# Editing a nanobody against the rhodanese domain of DUSP2

The target was the rhodanese domain of human dual specificity protein phosphatase 2 (DUSP2).

Target sequence: EAERTLLLDCRPFLAFCRRHVRAARPVPWNALLRRRARGPPAAVLACLLPDRALRTRLVRGELARAVVLDEGSASVAELRPDSPAHVLLAALLHETRAGPTAVYFLRGGFDGFQGCCPDLCS

Starting nanobody, numbered sequentially along the chain: QVQLQESGGGLVQPGGSLRLSCAASGFTDNNAPMSWVRQAPGEGREWVSDIIRVLGLTFYADSVKGRFTIARDNVKNTLYLLMDSLKSDDTAVYYCARGEDEDVLSPGRHYAHWGQGTQVTVSS

Backbone model:
């Protein structure tokens, strides 16, 4: 179902507030969370996706898709290991690894998306 | 024409070891995630292991963790599964599977490309 897609925006919160893909959720990221990026994957995911009900649905495989985006990376190959998108993807993939949820990275990030699909941004 | 072809299966005694290979050909790049999935007689398919090279990540099902190792040779475009301490419960057809591209990091159960499988039988 289309409503079972979780879209996670790793851009800075102020950029998210200016404009973002409709229905996207902002991912918190700060100096404290960078230090926690080395913890267990479940704890990292809890920090980056603090909505417990949503996280439970994700881990149980009740979402069909999770899509991660940043500002404008062309692909996951461009992500630095300490970036919020990389840290989120590592935790997300670990916690969903045995289930049916498909995990994607959005090529071109928000910059690419708003250029091709401005009507889907708010 | 894309293809995945598994090899290296066979009959082995409990406690034994095998190395499975999956040769990938026809793909335009080598960055897509790859997986091993197995199917025991009369059962559904069971995910075994993933490798996501562009992120430096590997994952294993709890049932094989510590006994199996996934590896990928990017020059030869070949995926491996090194299986140690084999048990009768590991008896299955083992499939190699690949995502569509590097940005489909886990296709769930909907892998874009599958091999034909290689039989592993662990029996005394």
């Amino acid at each position: 179902e289309a409503e079972r897609t979780l879209l996670l925006d790793c851009r800075p919160f102020l950029a998210f507030c200016r404009r973002h893909v409709r229905a996207a959720r902002p991912v918190p990221w700060n100096a404290l969370l960078r230090r926690r990026a080395r913890g267990p994957p479940a704890a990292v995911l809890a920090c980056l996706l603090p909505d417990r009900a949503l996280r439970t649905r994700l881990v149980r495989g009740e979402l069909a898709r999770a899509v991660v985006l940043d500002e404008g990376s062309a692909s996951v190959a461009e992500l630095r290991p300490d970036s919020p998108a990389h840290v989120l993807l590592a935790a997300l993939l670990h916690e969903t690894r045995a289930g049916p949820t498909a995990v994607y990275f959005l090529r071109g990030g928000f910059d690419g998306f708003q250029g091709c699909c401005p009507d889907l941004c708010s | 024409q894309v293809q995945l072809q598994e090899s290296g299966g066979g009959l082995v005694q409990p406690g034994g070891s095998l190395r499975l290979s999956c040769a990938a050909s026809g793909f335009t790049d080598n960055n897509a995630p790859m997986s091993w999935v197995r199917q025991a007689p009369g059962e559904g398919r069971e995910w075994v292991s993933d490798i996501i090279r562009v992120l430096g990540l590997t994952f294993y099902a709890d049932s094989v963790k510590g006994r199996f190792t996934i590896a990928r040779d990017n020059v030869k475009n070949t995926l491996y599964l090194l299986m140690d301490s084999l048990k009768s419960d590991d008896t299955a057809v083992y499939y190699c599977a690949r995502g569509e591209d590097e940005d489909v990091l886990s296709p769930g159960r909907h892998y874009a490309h599958w091999g034909q499988g290689t039989q592993v039988t662990v029996s005394s």

Every structure and effect described here came from computational prediction, not from measurement.

1. D103W, in the binder's CDR3 loop, was predicted to boost binding. Asp103 had formed a salt bridge with target Arg107 and a hydrogen bond to the backbone of target Val76. Tryptophan gave up both, but kept the backbone hydrogen bond with target Phe105 and extended the packing to target Ala74, Val76 and Leu106. A negative charge was apparently unnecessary here, even beside an arginine. This mutant became the reference.

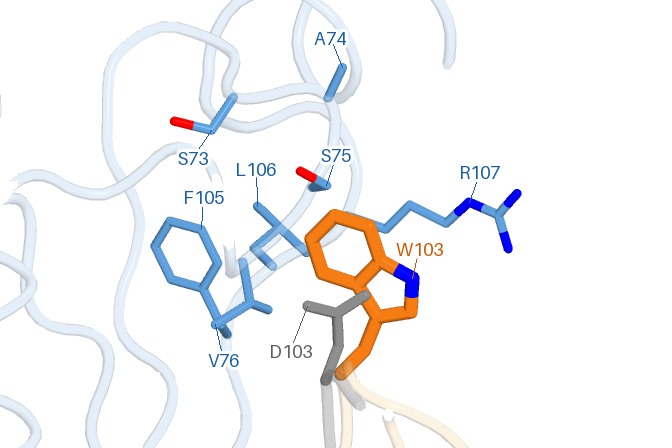
D103W is shown with target Ser75, Val76, Phe105 and Arg107, with the old side chain gray, the new one orange and the target residues blue. Throughout, dashed lines are the polar contacts of just the one model drawn; only those that persist from model to model count as bonds in the text.

2. With L55S, in CDR2, predicted binding was greatly reduced. Leu55 had rested against target Val76, His86 and Leu89, a largely nonpolar patch that a small, polar serine would probably cover poorly. The mutant could not be placed reliably on the target, so that explanation remained tentative. Leucine stayed.

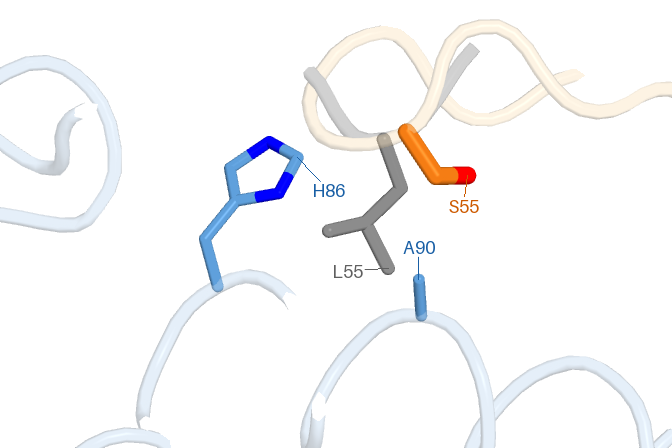
L55S is shown near target His86 and Ala90, with the old binder laid onto the new pose.

3. D50Y, also in CDR2, ranked worse and was dropped. Asp50 had made no consistent contact, whereas tyrosine hydrogen-bonded to the backbone of target Leu93 and leaned on target Arg97. Binder Leu55 meanwhile exchanged target Leu89 for Leu79. These contacts offered no clear reason for the decline.

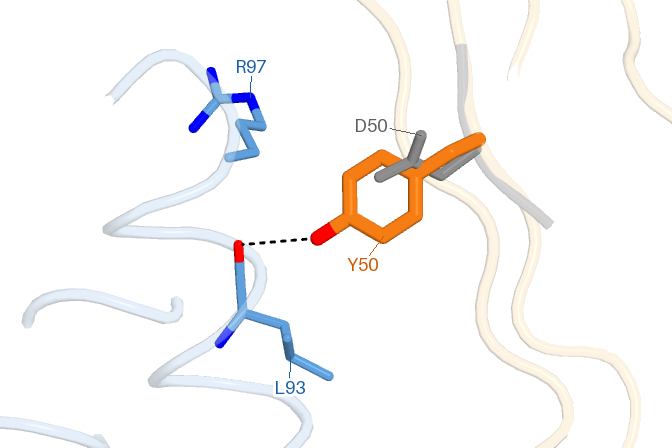
D50Y is shown with target Leu93 and Arg97.

4. W103T improved predicted binding and gave the new reference. Threonine shed most of tryptophan's packing, retaining only the contact with target Arg107 and the backbone bond with target Phe105. Nearby, binder Glu102 gained a salt bridge to target Arg107, and binder Leu105 settled against target Val76 and Val103. Threonine favors extended backbones, so it may have helped CDR3 lie along the target's strand while leaving room for its neighbors.

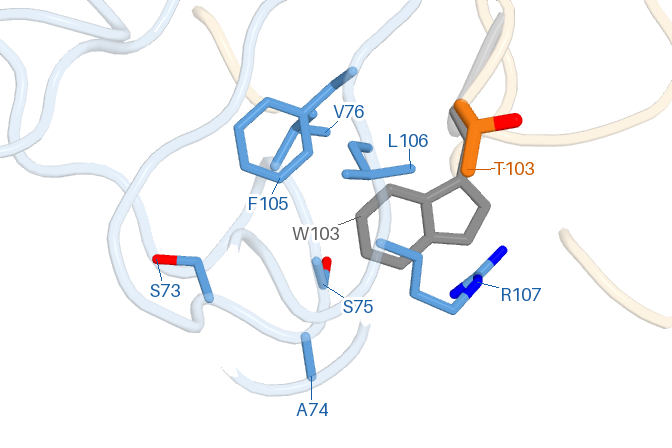
W103T is shown with target Ser75, Val76, Phe105 and Arg107.

5. S106Y, in CDR3, left predicted binding essentially unchanged. Tyrosine preserved serine's backbone bond with target Val103, added hydrogen bonds to the backbones of target Arg97 and Gly99, and lay against target Arg97 and Thr101. Binder Leu105, however, lost touch with target Val76 and Leu89, perhaps cancelling those gains. The reference stayed as it was.

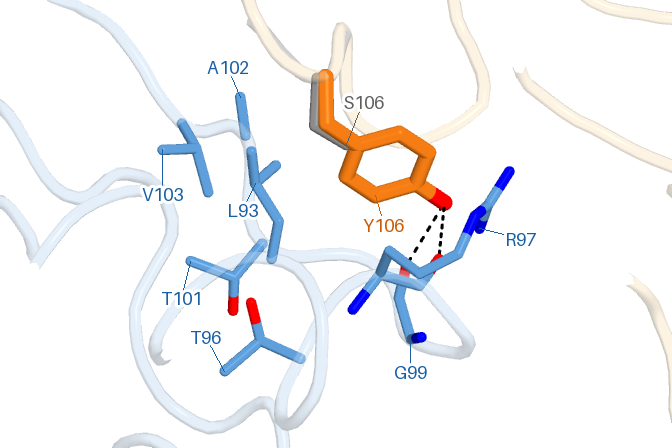
S106Y is shown with target Arg97, Gly99, Thr101 and Val103.

6. The combination of D29Y, E102D and S106Y ranked far worse and was set aside. Position 29, in CDR1, had no stable target contact before or after. The shorter Asp102 kept the salt bridge to target Arg107 but lost glutamate's contacts with target Ser75. Binder Tyr106 made the same bonds as in the previous mutant, while its neighbor Leu105 withdrew from target Leu93 and Val103. Poorer nonpolar packing may have mattered, but no single edit could be blamed.

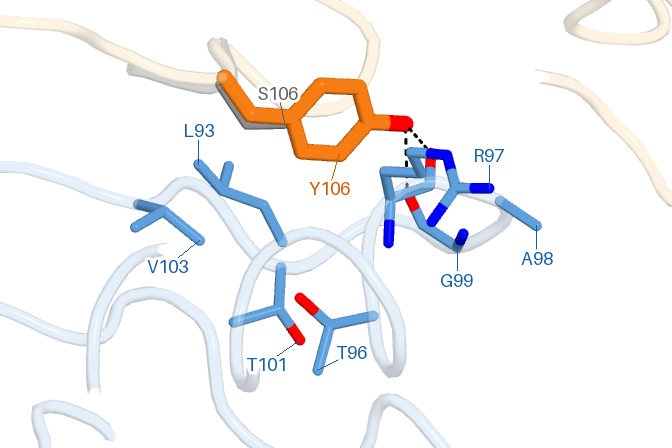
The S106Y edit of this mutant is shown with target Leu93, Arg97, Gly99 and Val103.

7. V104Y, in CDR3, was predicted to diminish binding sharply. Valine had sat against target Tyr104, and the new ring kept that contact while adding a hydrogen bond to it. Elsewhere, binder Glu102 lost its salt bridge to target Arg107 and binder Leu55 its backbone bond to target His86. Accommodating the larger side chain may have disturbed the wider interface. Valine was retained.

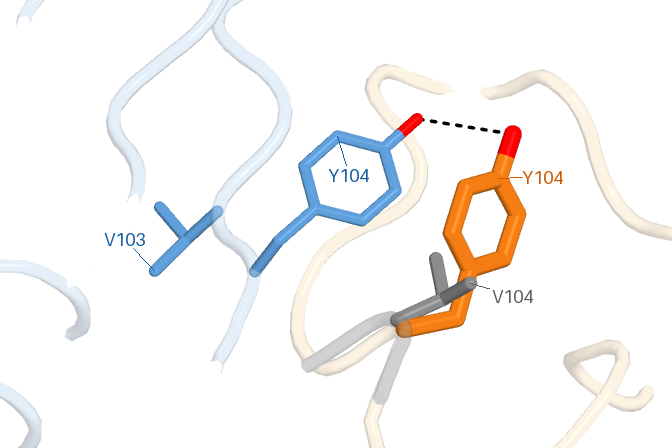
The binder's V104Y edit is shown with target Val103 and Tyr104.

8. Together, L57V, T103V and V104I greatly reduced predicted binding, and none was kept. In CDR2, the shorter Val57 only grazed target Ala90, against which leucine had packed. In CDR3, valine at 103 still touched target Arg107 but lacked the backbone bond with target Phe105, while Ile104 maintained the contact with target Tyr104. The lost strand bond and the thinner CDR2 packing were both plausible causes, but their effects could not be separated.

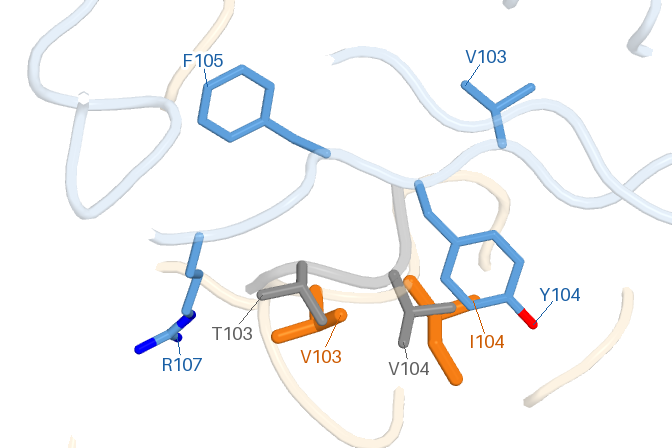
The binder's T103V and V104I edits are shown with target Tyr104, Phe105 and Arg107.

9. A mutant carrying L57F, F59Q and L105R ranked far worse and was discarded. In the reference, binder Leu57 touched target Ala90, binder Phe59 covered target Leu93, His94 and Arg97, and binder Leu105 nestled among target Val76, Leu89, Leu93 and Val103. Burying a charged arginine in that nonpolar cluster would probably be costly. No trustworthy arrangement of the complex emerged, though, and either CDR2 edit could also have contributed.

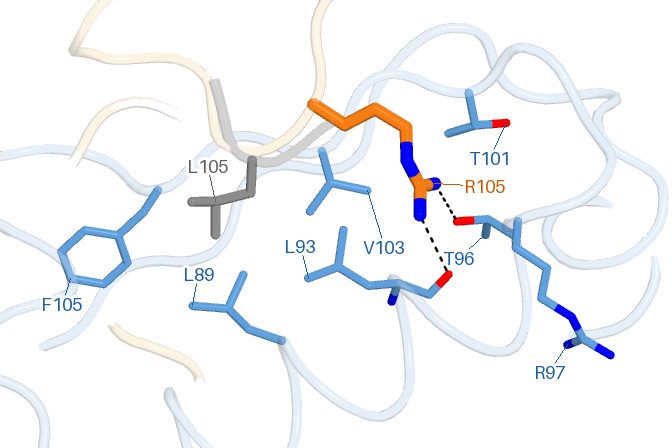
L105R is shown with target Leu89, Leu93, Val103 and Phe105.

10. Predicted binding fell steeply with the CDR3 edits D101S, E102D and T103D. Ser101, like the aspartate before it, hardly reached target Arg107. Binder Asp102 and Asp103 both formed salt bridges with that arginine, and position 102 lost its contacts with target Ser75. An acid at 103 may have cost more in lost hydration than its salt bridge repaid, consistent with the first mutant, although that edit was not isolated here. The reference was unchanged.

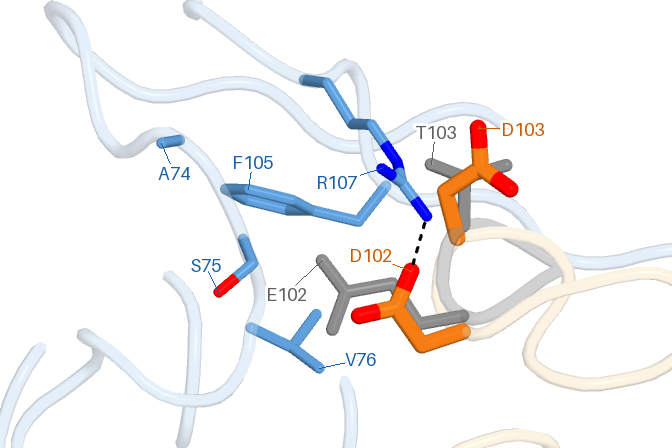
T103D and E102D are shown with target Ser75, Phe105 and Arg107.

11. L105W ranked far worse than the reference. Tryptophan held on to target Leu93 and the backbone bond with target Val103, but traded leucine's packing against target Val76, Leu89 and Val103 for a contact with target Arg97. The binder also shifted on the target, suggesting that the rigid double ring was too large for this hydrophobic site. Leucine remained.

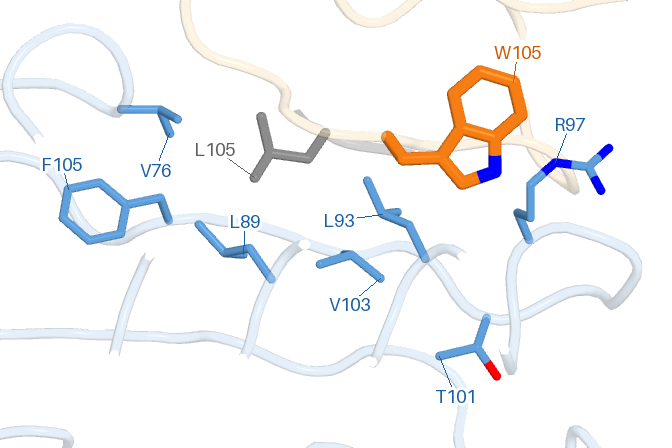
L105W is shown with target Val76, Leu89, Leu93, Arg97 and Val103.

12. S106T was predicted to diminish binding severely and was not adopted. Threonine touched target Thr101, Ala102 and Val103 and hydrogen-bonded to the backbone there, but serine's backbone-to-backbone bond with target Val103 disappeared. So did the salt bridge from binder Glu102 to target Arg107. A branch so close to the main chain may have upset strand pairing at this position.

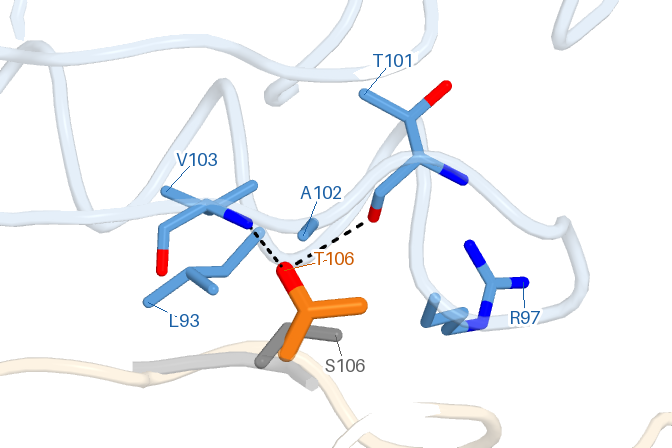
S106T is shown with target Thr101, Ala102 and Val103.

13. V54T, E102D and S106Y together ranked slightly better, and all three entered the reference. In CDR2, Thr54 touched target Val76 and Ala77, as valine had. Binder Asp102 let go of target Ser75 but kept the salt bridge to target Arg107, now joined by binder Asp101. Binder Tyr106 again bonded to the backbones of target Arg97 and Gly99, this time with binder Leu105 keeping its packing and adding target Tyr104. That intact packing may explain the contrast with mutant 6, which had D29Y instead of V54T, though neither of those edits was tested alone.

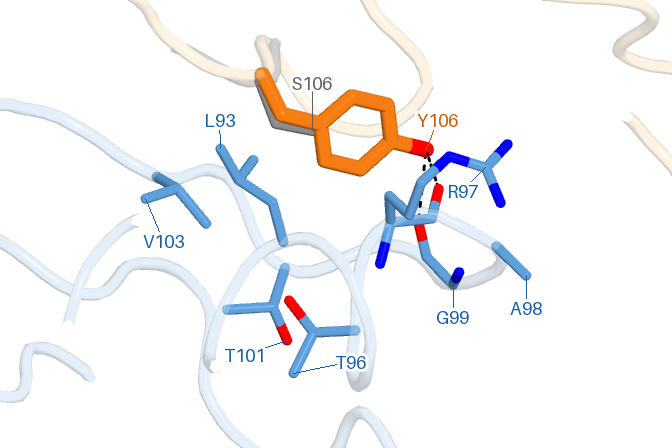
The S106Y edit of this mutant is shown with target Arg97, Gly99, Thr101 and Val103.

14. V104P greatly reduced predicted binding and was rejected. Valine had contacted target Tyr104 from between two binder residues whose backbones paired with the target's strand. Proline restricts the backbone and lacks an amide hydrogen, so it probably distorted this stretch, but the mutant's placement was too uncertain to tell.

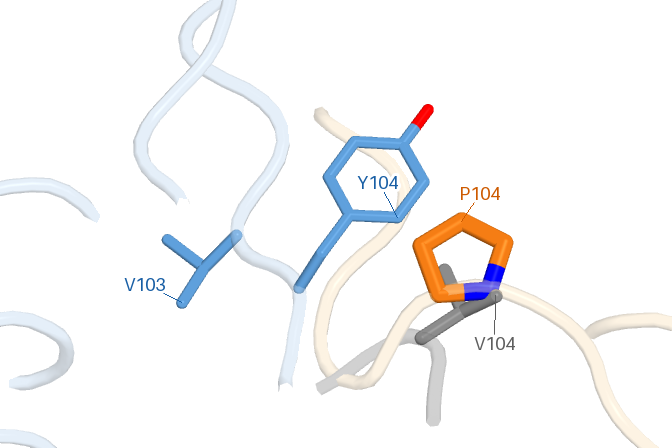
The binder's V104P edit is shown with target Val103 and Tyr104.

15. T103E ranked far worse, so threonine stayed. Glutamate preserved the backbone bond with target Phe105 and gained both a salt bridge to target Arg107 and a hydrogen bond to its backbone. However, binder Asp101 lost its own bridge to that arginine, and binder Leu55 and Leu105 each lost some packing. A third consecutive acid may have competed with its neighbors for the same positive charge.

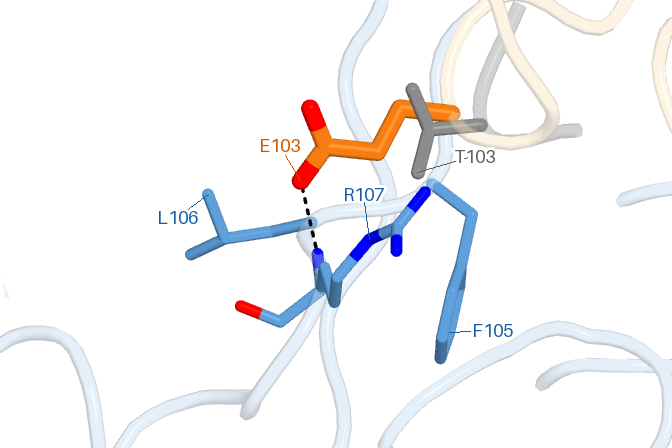
T103E is shown with target Phe105, Leu106 and Arg107.

The best design overall was mutant 13, which differed from the start by V54T, E102D, D103T and S106Y. It ranked far better than the starting nanobody, and its interface was predicted with confidence.

Final sequence: QVQLQESGGGLVQPGGSLRLSCAASGFTDNNAPMSWVRQAPGEGREWVSDIIRTLGLTFYADSVKGRFTIARDNVKNTLYLLMDSLKSDDTAVYYCARGEDDTVLYPGRHYAHWGQGTQVTVSS

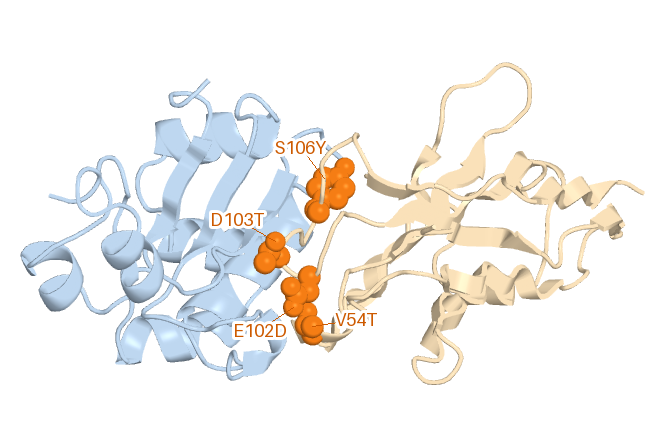
The final complex is shown with the target pale blue, the binder pale orange and the side chains that differ from the start as orange spheres.

Against this target, the predictions favored a CDR3 that paired backbone to backbone with target Val103 and Phe105, through binder positions 103, 105 and 106. Position 103 did best with a compact, neutral threonine, 104 with valine, and 105 with a leucine fitted among target Val76, Leu89, Leu93 and Val103. Position 106 accepted serine or tyrosine, and acids at 101 and 102 met target Arg107. In CDR2, the favored designs kept hydrophobic Leu55, Leu57 and Phe59 along the target helix that carried His86, Ala90 and Leu93, although only Leu55 was edited alone.

The predictions disfavored serine at binder position 55, tyrosine at 50, an acid at 103, tyrosine or proline at 104, tryptophan at 105 and threonine at 106. Extra hydrogen bonds and salt bridges were poor guides by themselves, and preserving the strand pairing and the nonpolar packing beside it appeared to matter more.